Mutating a minibinder against TolA

The target is the TolA protein from Nitrobacteraceae.

Target sequence: MMLGLPPELPVEPKDAPRDDGGDAKDSIGAKLPPEVIAELRRRLRSCAKLPAGVAPTDPVRIKLRAVFATDGTLARPPILIEAPPSAKGVAIVKSATSALQACQPYKMLPADKYEEWKVLDLPFTPQDFGGG

Starting binder: SIEEELREELRQLKELYLALKKEGKDIDKEEKKTYKQMYENYKENVEELAKEVGDEELRKEAESFIKKFEKFFEEVMNQ

Backbone model:
Amino acid sequence: MMLGLPPELPVEPKDAPRDDGGDAKDSIGAKLPPEVIAELRRRLRSCAKLPAGVAPTDPVRIKLRAVFATDGTLARPPILIEAPPSAKGVAIVKSATSALQACQPYKMLPADKYEEWKVLDLPFTPQDFGGG
Amino acid sequence: SIEEELREELRQLKELYLALKKEGKDIDKEEKKTYKQMYENYKENVEELAKEVGDEELRKEAESFIKKFEKFFEEVMNQ
């Protein structure tokens, strides 16, 4: 009676090499220390303002690609990777782009690991626009 | 499937078109840049899927809408 029992934990364990292929959701400098990532997010929250008309609970998610120079400044304007096609999406992209530019240089990024943070894909949600 | 993905991407592109059209002349320069970036991302996705889709009518619909949006964008950006 094996069958009636093994409810094939249907799916979850795809330990197959799903490592990086799916962007494991930790695409932000996965090899950087967690404290560096946390400080980067804290820095961005200090520069970012939640746009008018966007609530912290709105289900809006965007992604920007930041390209850094070795001193932690932006080597180019942030690149839009993903955003929903709405006025709220546009507002969050505009605000996140401004925050990225305003808060440079990002000195918490360790110089000896530059290859790991020279290009970062950064997700933003309204919750990331902190207490300001 | 490719057809379902293309329909979804095309729907999102159409939503962006409507959002921009509703804004009209009330958007500032930075918002125009953002709309353009989003347009180009959605357009690229639609074009990639359209190359692989087997449904000729859907492909033509997608290509026709991109042409329409491109024309509209040129009008908006020249203001």

Every structure and binding effect described here is a computational prediction, not a measurement.

1. Problem: If we introduce Y35→G, should we expect the binder to improve? Solution: No, expect a decline. Y35, on the binder's second helix, rests against V90 on a target helix. Glycine leaves no side chain to cover that valine and tends to loosen helices, either of which could explain why the variant has no reliable modelled placement. The starting design remains the parent sequence.

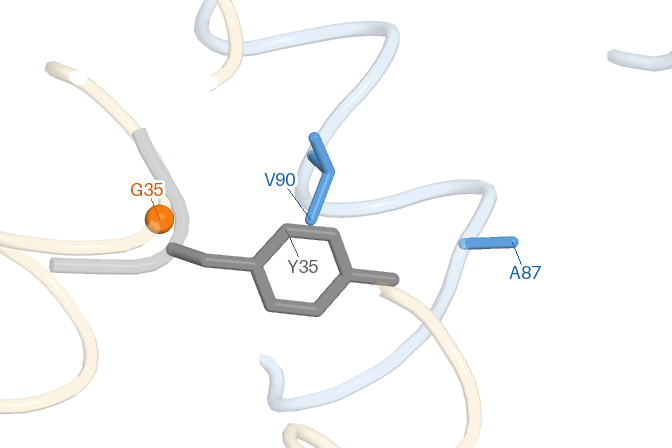
Y35→G near target A87 and V90, with the old side chain gray, the new one orange and target residues blue, as in all the close-ups. Throughout, dashed lines are the polar contacts of just the one model drawn; some don't hold up in repeat predictions, and the text doesn't count them.

2. Problem: Suppose we make E15→P. What happens to binding? Solution: Predicted binding decreases. E15, on the binder's first helix, lies against P85 in a target loop. Proline cannot donate a backbone hydrogen bond, so it probably distorts the helix facing that loop. The variant's position on the target is uncertain, and the mutation is dropped.

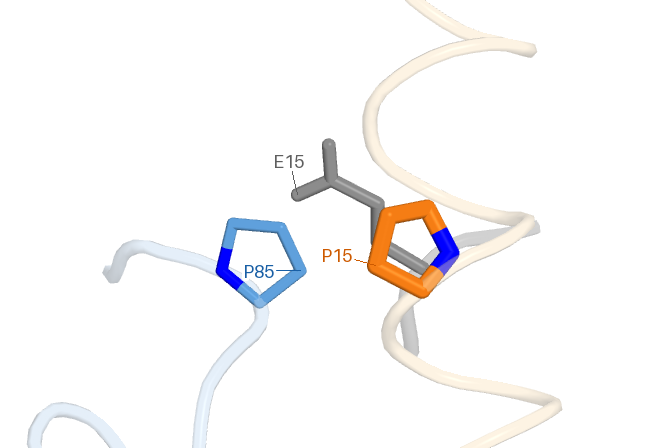
E15→P beside target P85, with the variant laid onto the parent's pose.

3. Problem: Does L16→A undermine what the parent sequence does against the target? Solution: Yes, it is predicted to weaken binding. The binder's L16 also meets target P85 from the first helix. Alanine suits a helix but is probably too short to cover the proline's nonpolar ring. No dependable binding arrangement emerges, and leucine stays.

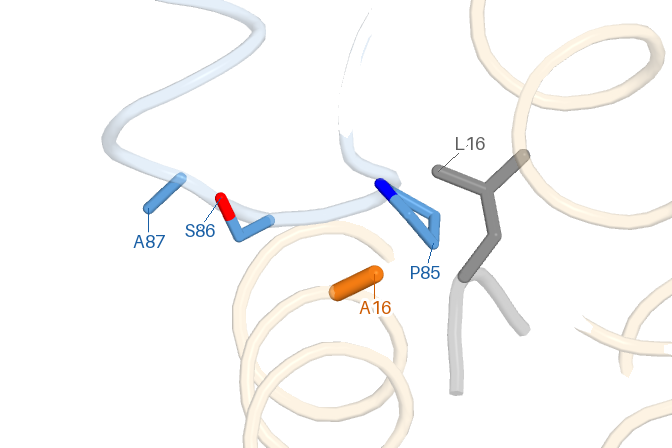
L16→A with target P85, S86 and A87.

4. Problem: Before M38→S goes on the order sheet, does it hurt binding? Solution: Yes, predicted binding suffers badly. M38, on the binder's second helix, sits at the center of the interface, touching target L80, A83, P85 and V90. A small, polar serine likely leaves this greasy patch poorly covered. The variant cannot be placed with confidence and is discarded.

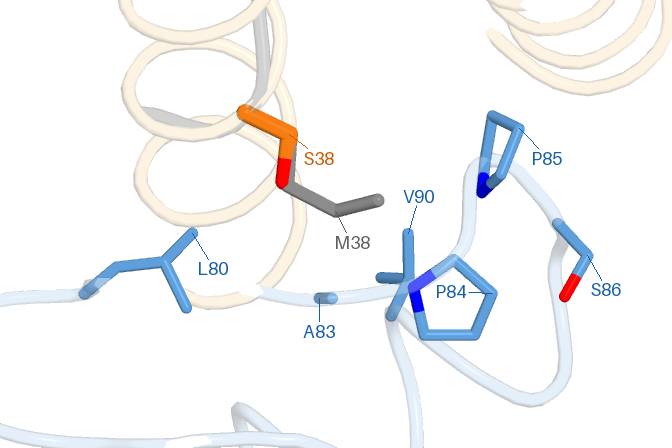
M38→S, laid onto the parent's pose, among target residues including L80, A83, P85 and V90.

5. Problem: For binding, is M38→Y an upgrade or a downgrade? Solution: A predicted downgrade. Tyrosine offers plenty of nonpolar surface, but its rigid ring may not fit where the flexible methionine lies between target L80 and V90. With no trustworthy model of the complex, crowding is only an inference. The parent sequence keeps M38.

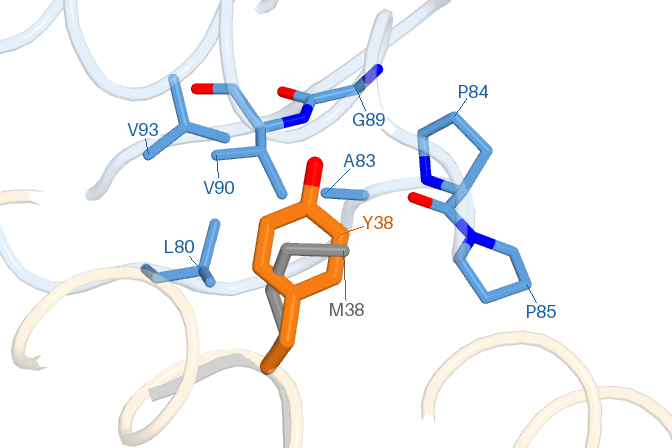
M38→Y, laid onto the parent's pose, with target L80, P85, V90 and their neighbors.

6. Problem: Should we expect E23→V + Q37→T + N41→E to improve the binder? Solution: No, expect a decline. E23, on the binder's first helix, only grazes target A87. On the second helix, Q37 leans on target L80, and N41 hydrogen-bonds to that residue's backbone. Glutamate cannot donate a hydrogen bond as asparagine can, which may matter, but the three effects cannot be separated and the variant's placement is unclear. None is kept.

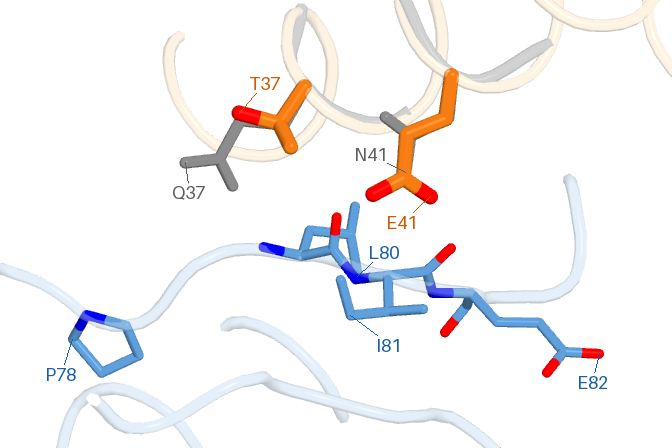
N41→E and Q37→T, laid onto the parent's pose, near target P78, L80, I81 and E82.

7. Problem: Say we introduce M38→P. What happens to binding? Solution: Predicted binding falls sharply, and the variant finds no convincing position on the target. Proline gives up methionine's reach toward target L80, A83, P85 and V90. It probably also kinks the binder's second helix, which supplies most of the interface. The mutation is set aside.

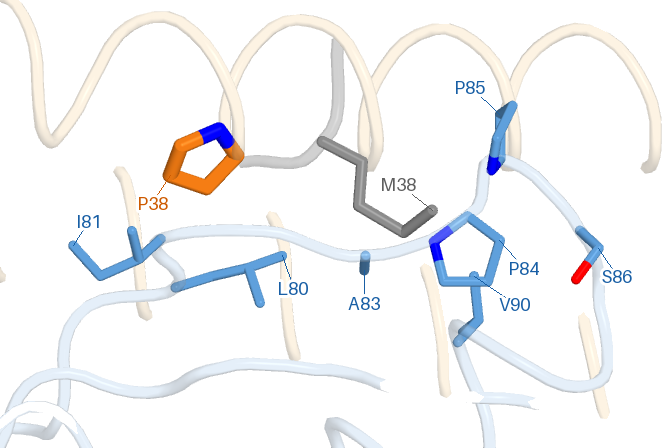
M38→P facing target L80, A83, P85, V90 and nearby residues.

8. Problem: Does M38→F + Y42→H + F73→L undermine the parent sequence? Solution: Yes, predicted binding weakens. Phenylalanine puts another bulky ring at the binder's central position. Histidine removes the hydroxyl with which the binder's Y42 likely makes its hydrogen bond to the backbone of target A83, while also lying against P85. F73, on the binder's third helix, makes no lasting target contact, though it could matter to the fold. The modelled complex is unreliable, no single cause can be assigned, and all three are dropped.

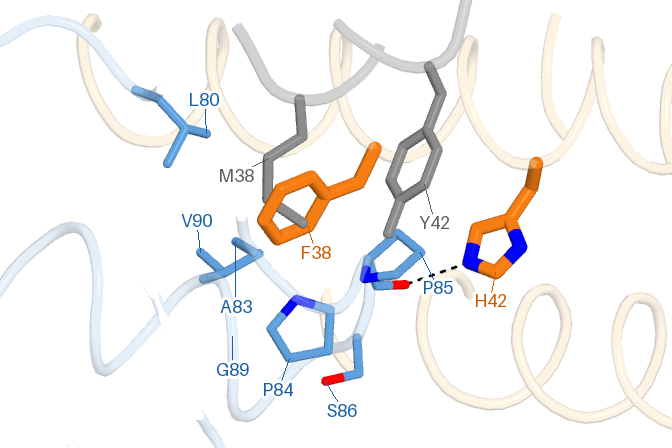
M38→F and Y42→H with target residues including L80, A83, P85 and V90.

9. Problem: Would ordering L16→I cost us any binding? Solution: Yes, binding is expected to suffer. Isoleucine is as large and nonpolar as leucine but branches closer to the backbone. The result suggests that shape matters where the binder meets target P85, although the variant's placement is too uncertain to show how. L16 stays.

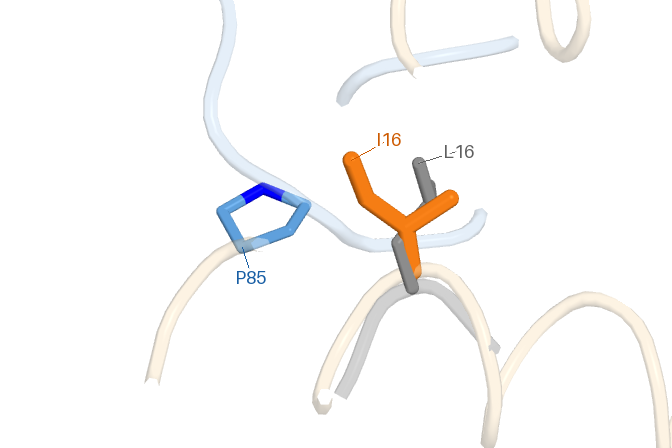
L16→I next to target P85.

10. Problem: Is E15→V + Y35→N + Y42→M an upgrade or a downgrade? Solution: A predicted downgrade. In the parent sequence, E15 and Y42 touch target P85, and Y35 covers target V90. Asparagine is a poor partner for valine, and methionine cannot replace Y42's hydrogen bond to the target's A83 backbone. Any of the mutations could contribute, and no credible complex is modelled. The starting design is still the parent sequence.

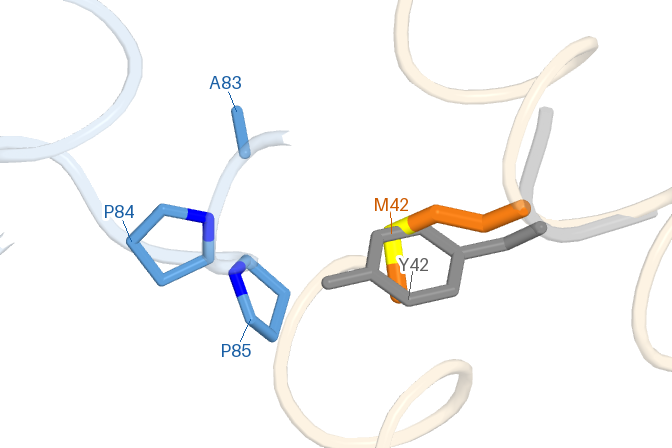
Y42→M, laid onto the parent's pose, beside target A83, P84 and P85.

11. Problem: If we introduce Q37→M, should we expect an improvement? Solution: Yes, improvement is expected. Both before and after, this second-helix position of the binder rests on L80 in a target strand. Methionine has a reach similar to glutamine's but trades the polar amide for a nonpolar tip, which plausibly suits the leucine better. Q37→M is carried forward into a new parent sequence.

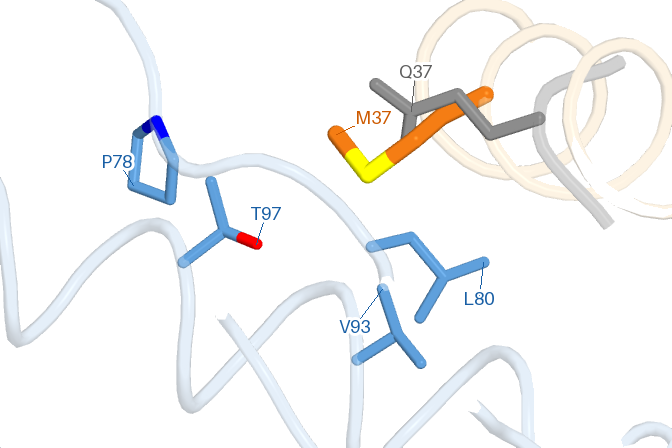
Q37→M with target P78, L80, V93 and T97.

12. Problem: Suppose we make E15→D + L16→I + M37→T. What happens to binding? Solution: Predicted binding decreases. The binder's shorter D15 only brushes target P85, while I16 still meets P85 and T37 still meets L80. Elsewhere, the binder's E31 gains contact with target V90 and a salt bridge to K94, and its M38 gains P85 but loses L80. Binder T34 loses target K94, and Y42 loses its hydrogen bond to the A83 backbone. The gains apparently fail to offset the losses, though no one mutation can be blamed. The parent sequence stands.

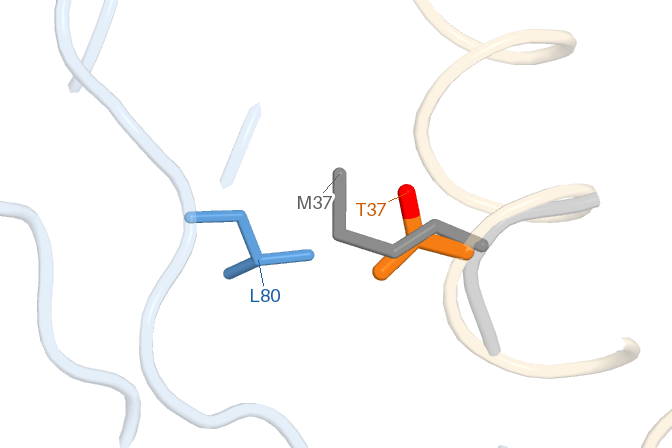
M37→T against target L80, with the old binder laid onto the new pose.

13. Problem: Does E15→K undermine the parent sequence? Solution: No, it keeps pace in predicted binding. Lysine lies against target P85 just as glutamate does. Since reversing the charge makes little difference, the contact probably depends on the carbon stretch that both side chains share. With no clear gain, the binder keeps E15.

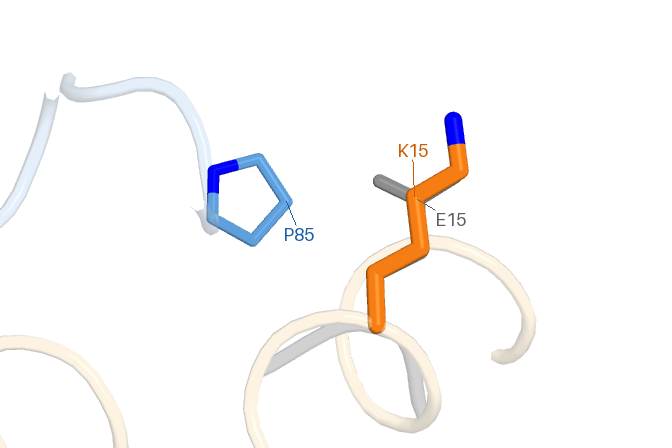
E15→K alongside target P85.

14. Problem: Before we order E15→V + L16→E + Y35→V, does it hurt binding? Solution: Yes, predicted binding suffers heavily, with no reliable placement on the target. The binder's L16 gives way to a charge beside the nonpolar target P85, its neighbor at 15 becomes short and branched, and the ring covering target V90 is lost. Earlier single mutations show that positions 16 and 35 are sensitive, but the shares of this loss are unknown. The set is discarded.

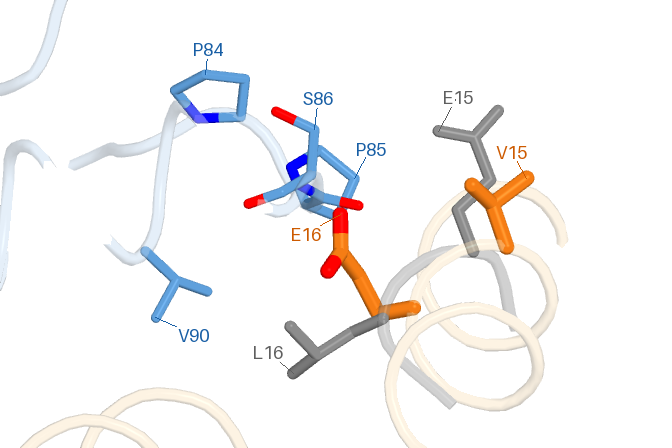
L16→E and E15→V, laid onto the parent's pose, with target P84, P85, S86 and V90.

15. Problem: Is T34→Y an upgrade or a downgrade for binding? Solution: A predicted downgrade. T34, on the binder's second helix, nestles against V90, V93 and K94 of the target helix. Tyrosine keeps V93 and K94 and reaches T97, but leaves V90, and the binder's E31 loses its contact with K94. The ring seems too large for the spot that threonine fills, so T34 stays.

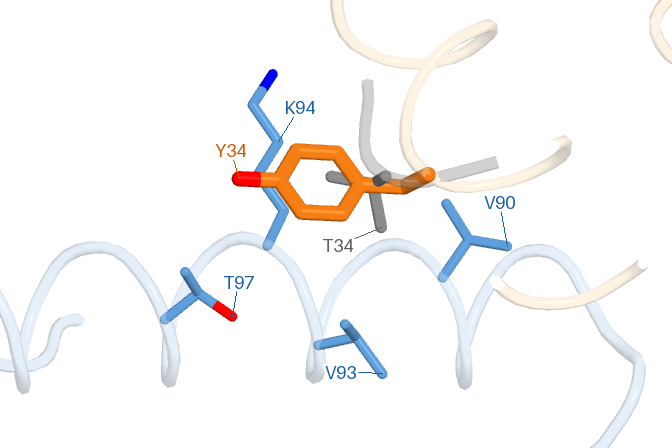
T34→Y along target V90, V93, K94 and T97.

16. Problem: If we introduce M38→V, should we expect the binder to improve? Solution: Yes, a large improvement is expected. In the current parent sequence, M38 touches target L80, G89 and V90. Valine keeps L80 and V90 and exchanges G89 for A83, while the binder's E31 loses contact with target K94. These shifts alone hardly explain so large a gain. Given the declines with serine, tyrosine and proline, all tried before Q37→M, the site seems to favor a compact nonpolar side chain on an intact helix. M38→V joins the parent sequence.

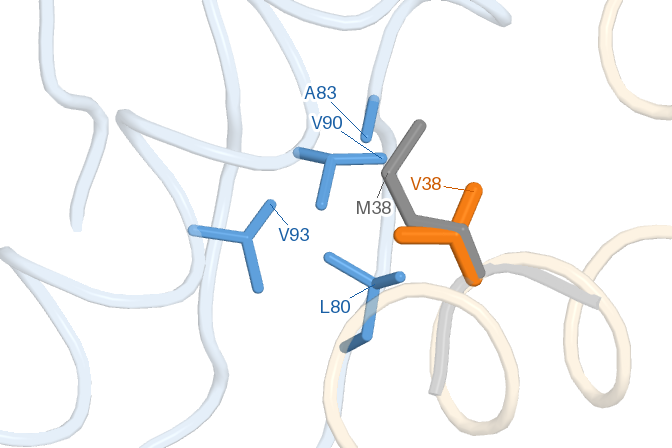
M38→V among target L80, A83, V90 and V93, with the old binder laid onto the new pose.

17. Problem: Say we introduce Q12→N + E15→Q + N45→K. What happens to binding? Solution: Predicted binding increases. On the binder's first helix, N12 and Q15 touch target P85 as their predecessors do. Position 45, on the second helix, has no persistent target contact either way, and the binder's V38 loses its contact with target A83. The contacts do not explain the gain, and no single mutation can take the credit. All three are carried forward.

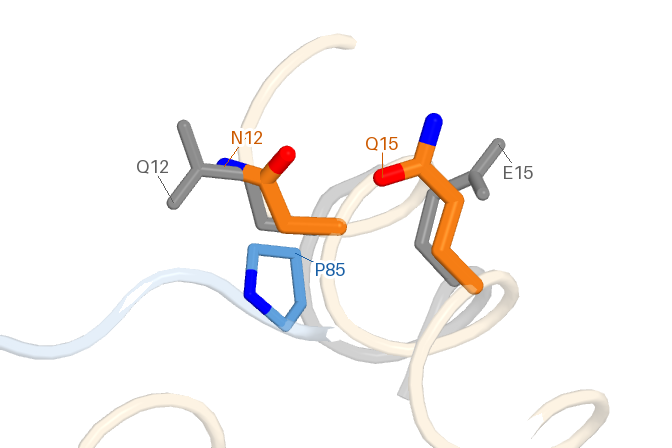
Q12→N and E15→Q around target P85.

18. Problem: Does E5→R undermine the parent sequence? Solution: No, predicted binding holds about level. Position 5, early in the binder's first helix, makes no consistent contact with the target as either glutamate or arginine, so the charge reversal probably has little to act on. The mutation is not kept.

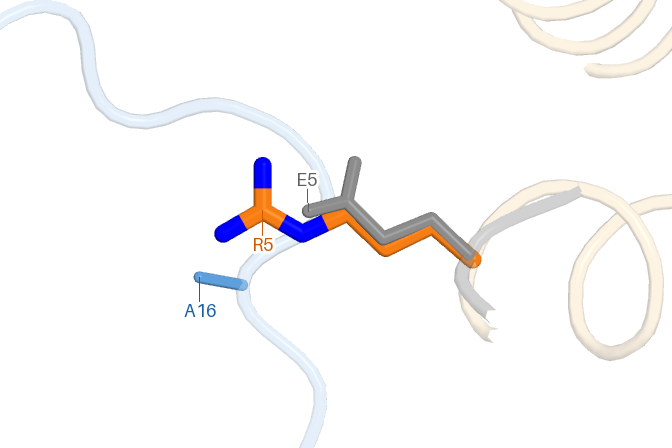
E5→R with target A16, the old binder laid onto the new pose.

The best design overall comes from round 17 and carries Q12→N + E15→Q + Q37→M + M38→V + N45→K. It is predicted to bind far better than the starting design, with a confidently modelled interface.

Final binder: SIEEELREELRNLKQLYLALKKEGKDIDKEEKKTYKMVYENYKEKVEELAKEVGDEELRKEAESFIKKFEKFFEEVMNQ

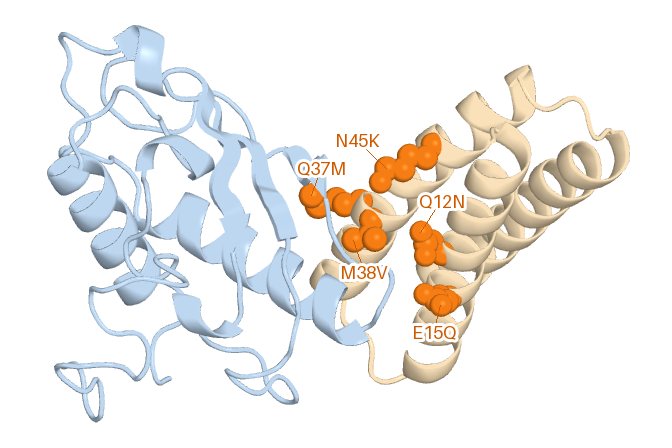
The whole final complex, with the target pale blue, the binder pale orange and the side chains that differ from the start as orange spheres.

What does this target want from a binder? The predictions favor nonpolar coverage of target L80 and V90 from the binder's second helix: a compact valine at 38, methionine at 37, a small threonine at 34 and tyrosine at 35. Polar contacts border that patch. The binder's N41 touches target L80 and hydrogen-bonds to the I81 backbone, Y42 bonds to the A83 backbone, and D28 forms a salt bridge with K94, although none of these three is tested alone.

Target P85 is the other focus, surrounded by the binder's N12, Q15, L16 and Y42, with A19 on neighboring target S86. The predictions favor leucine at 16 over both alanine and isoleucine, while position 15 accepts long polar side chains of either charge or none. They argue against proline in the contacting helices, glycine at 35, serine at 38, and bulky aromatic rings at 34 or 38.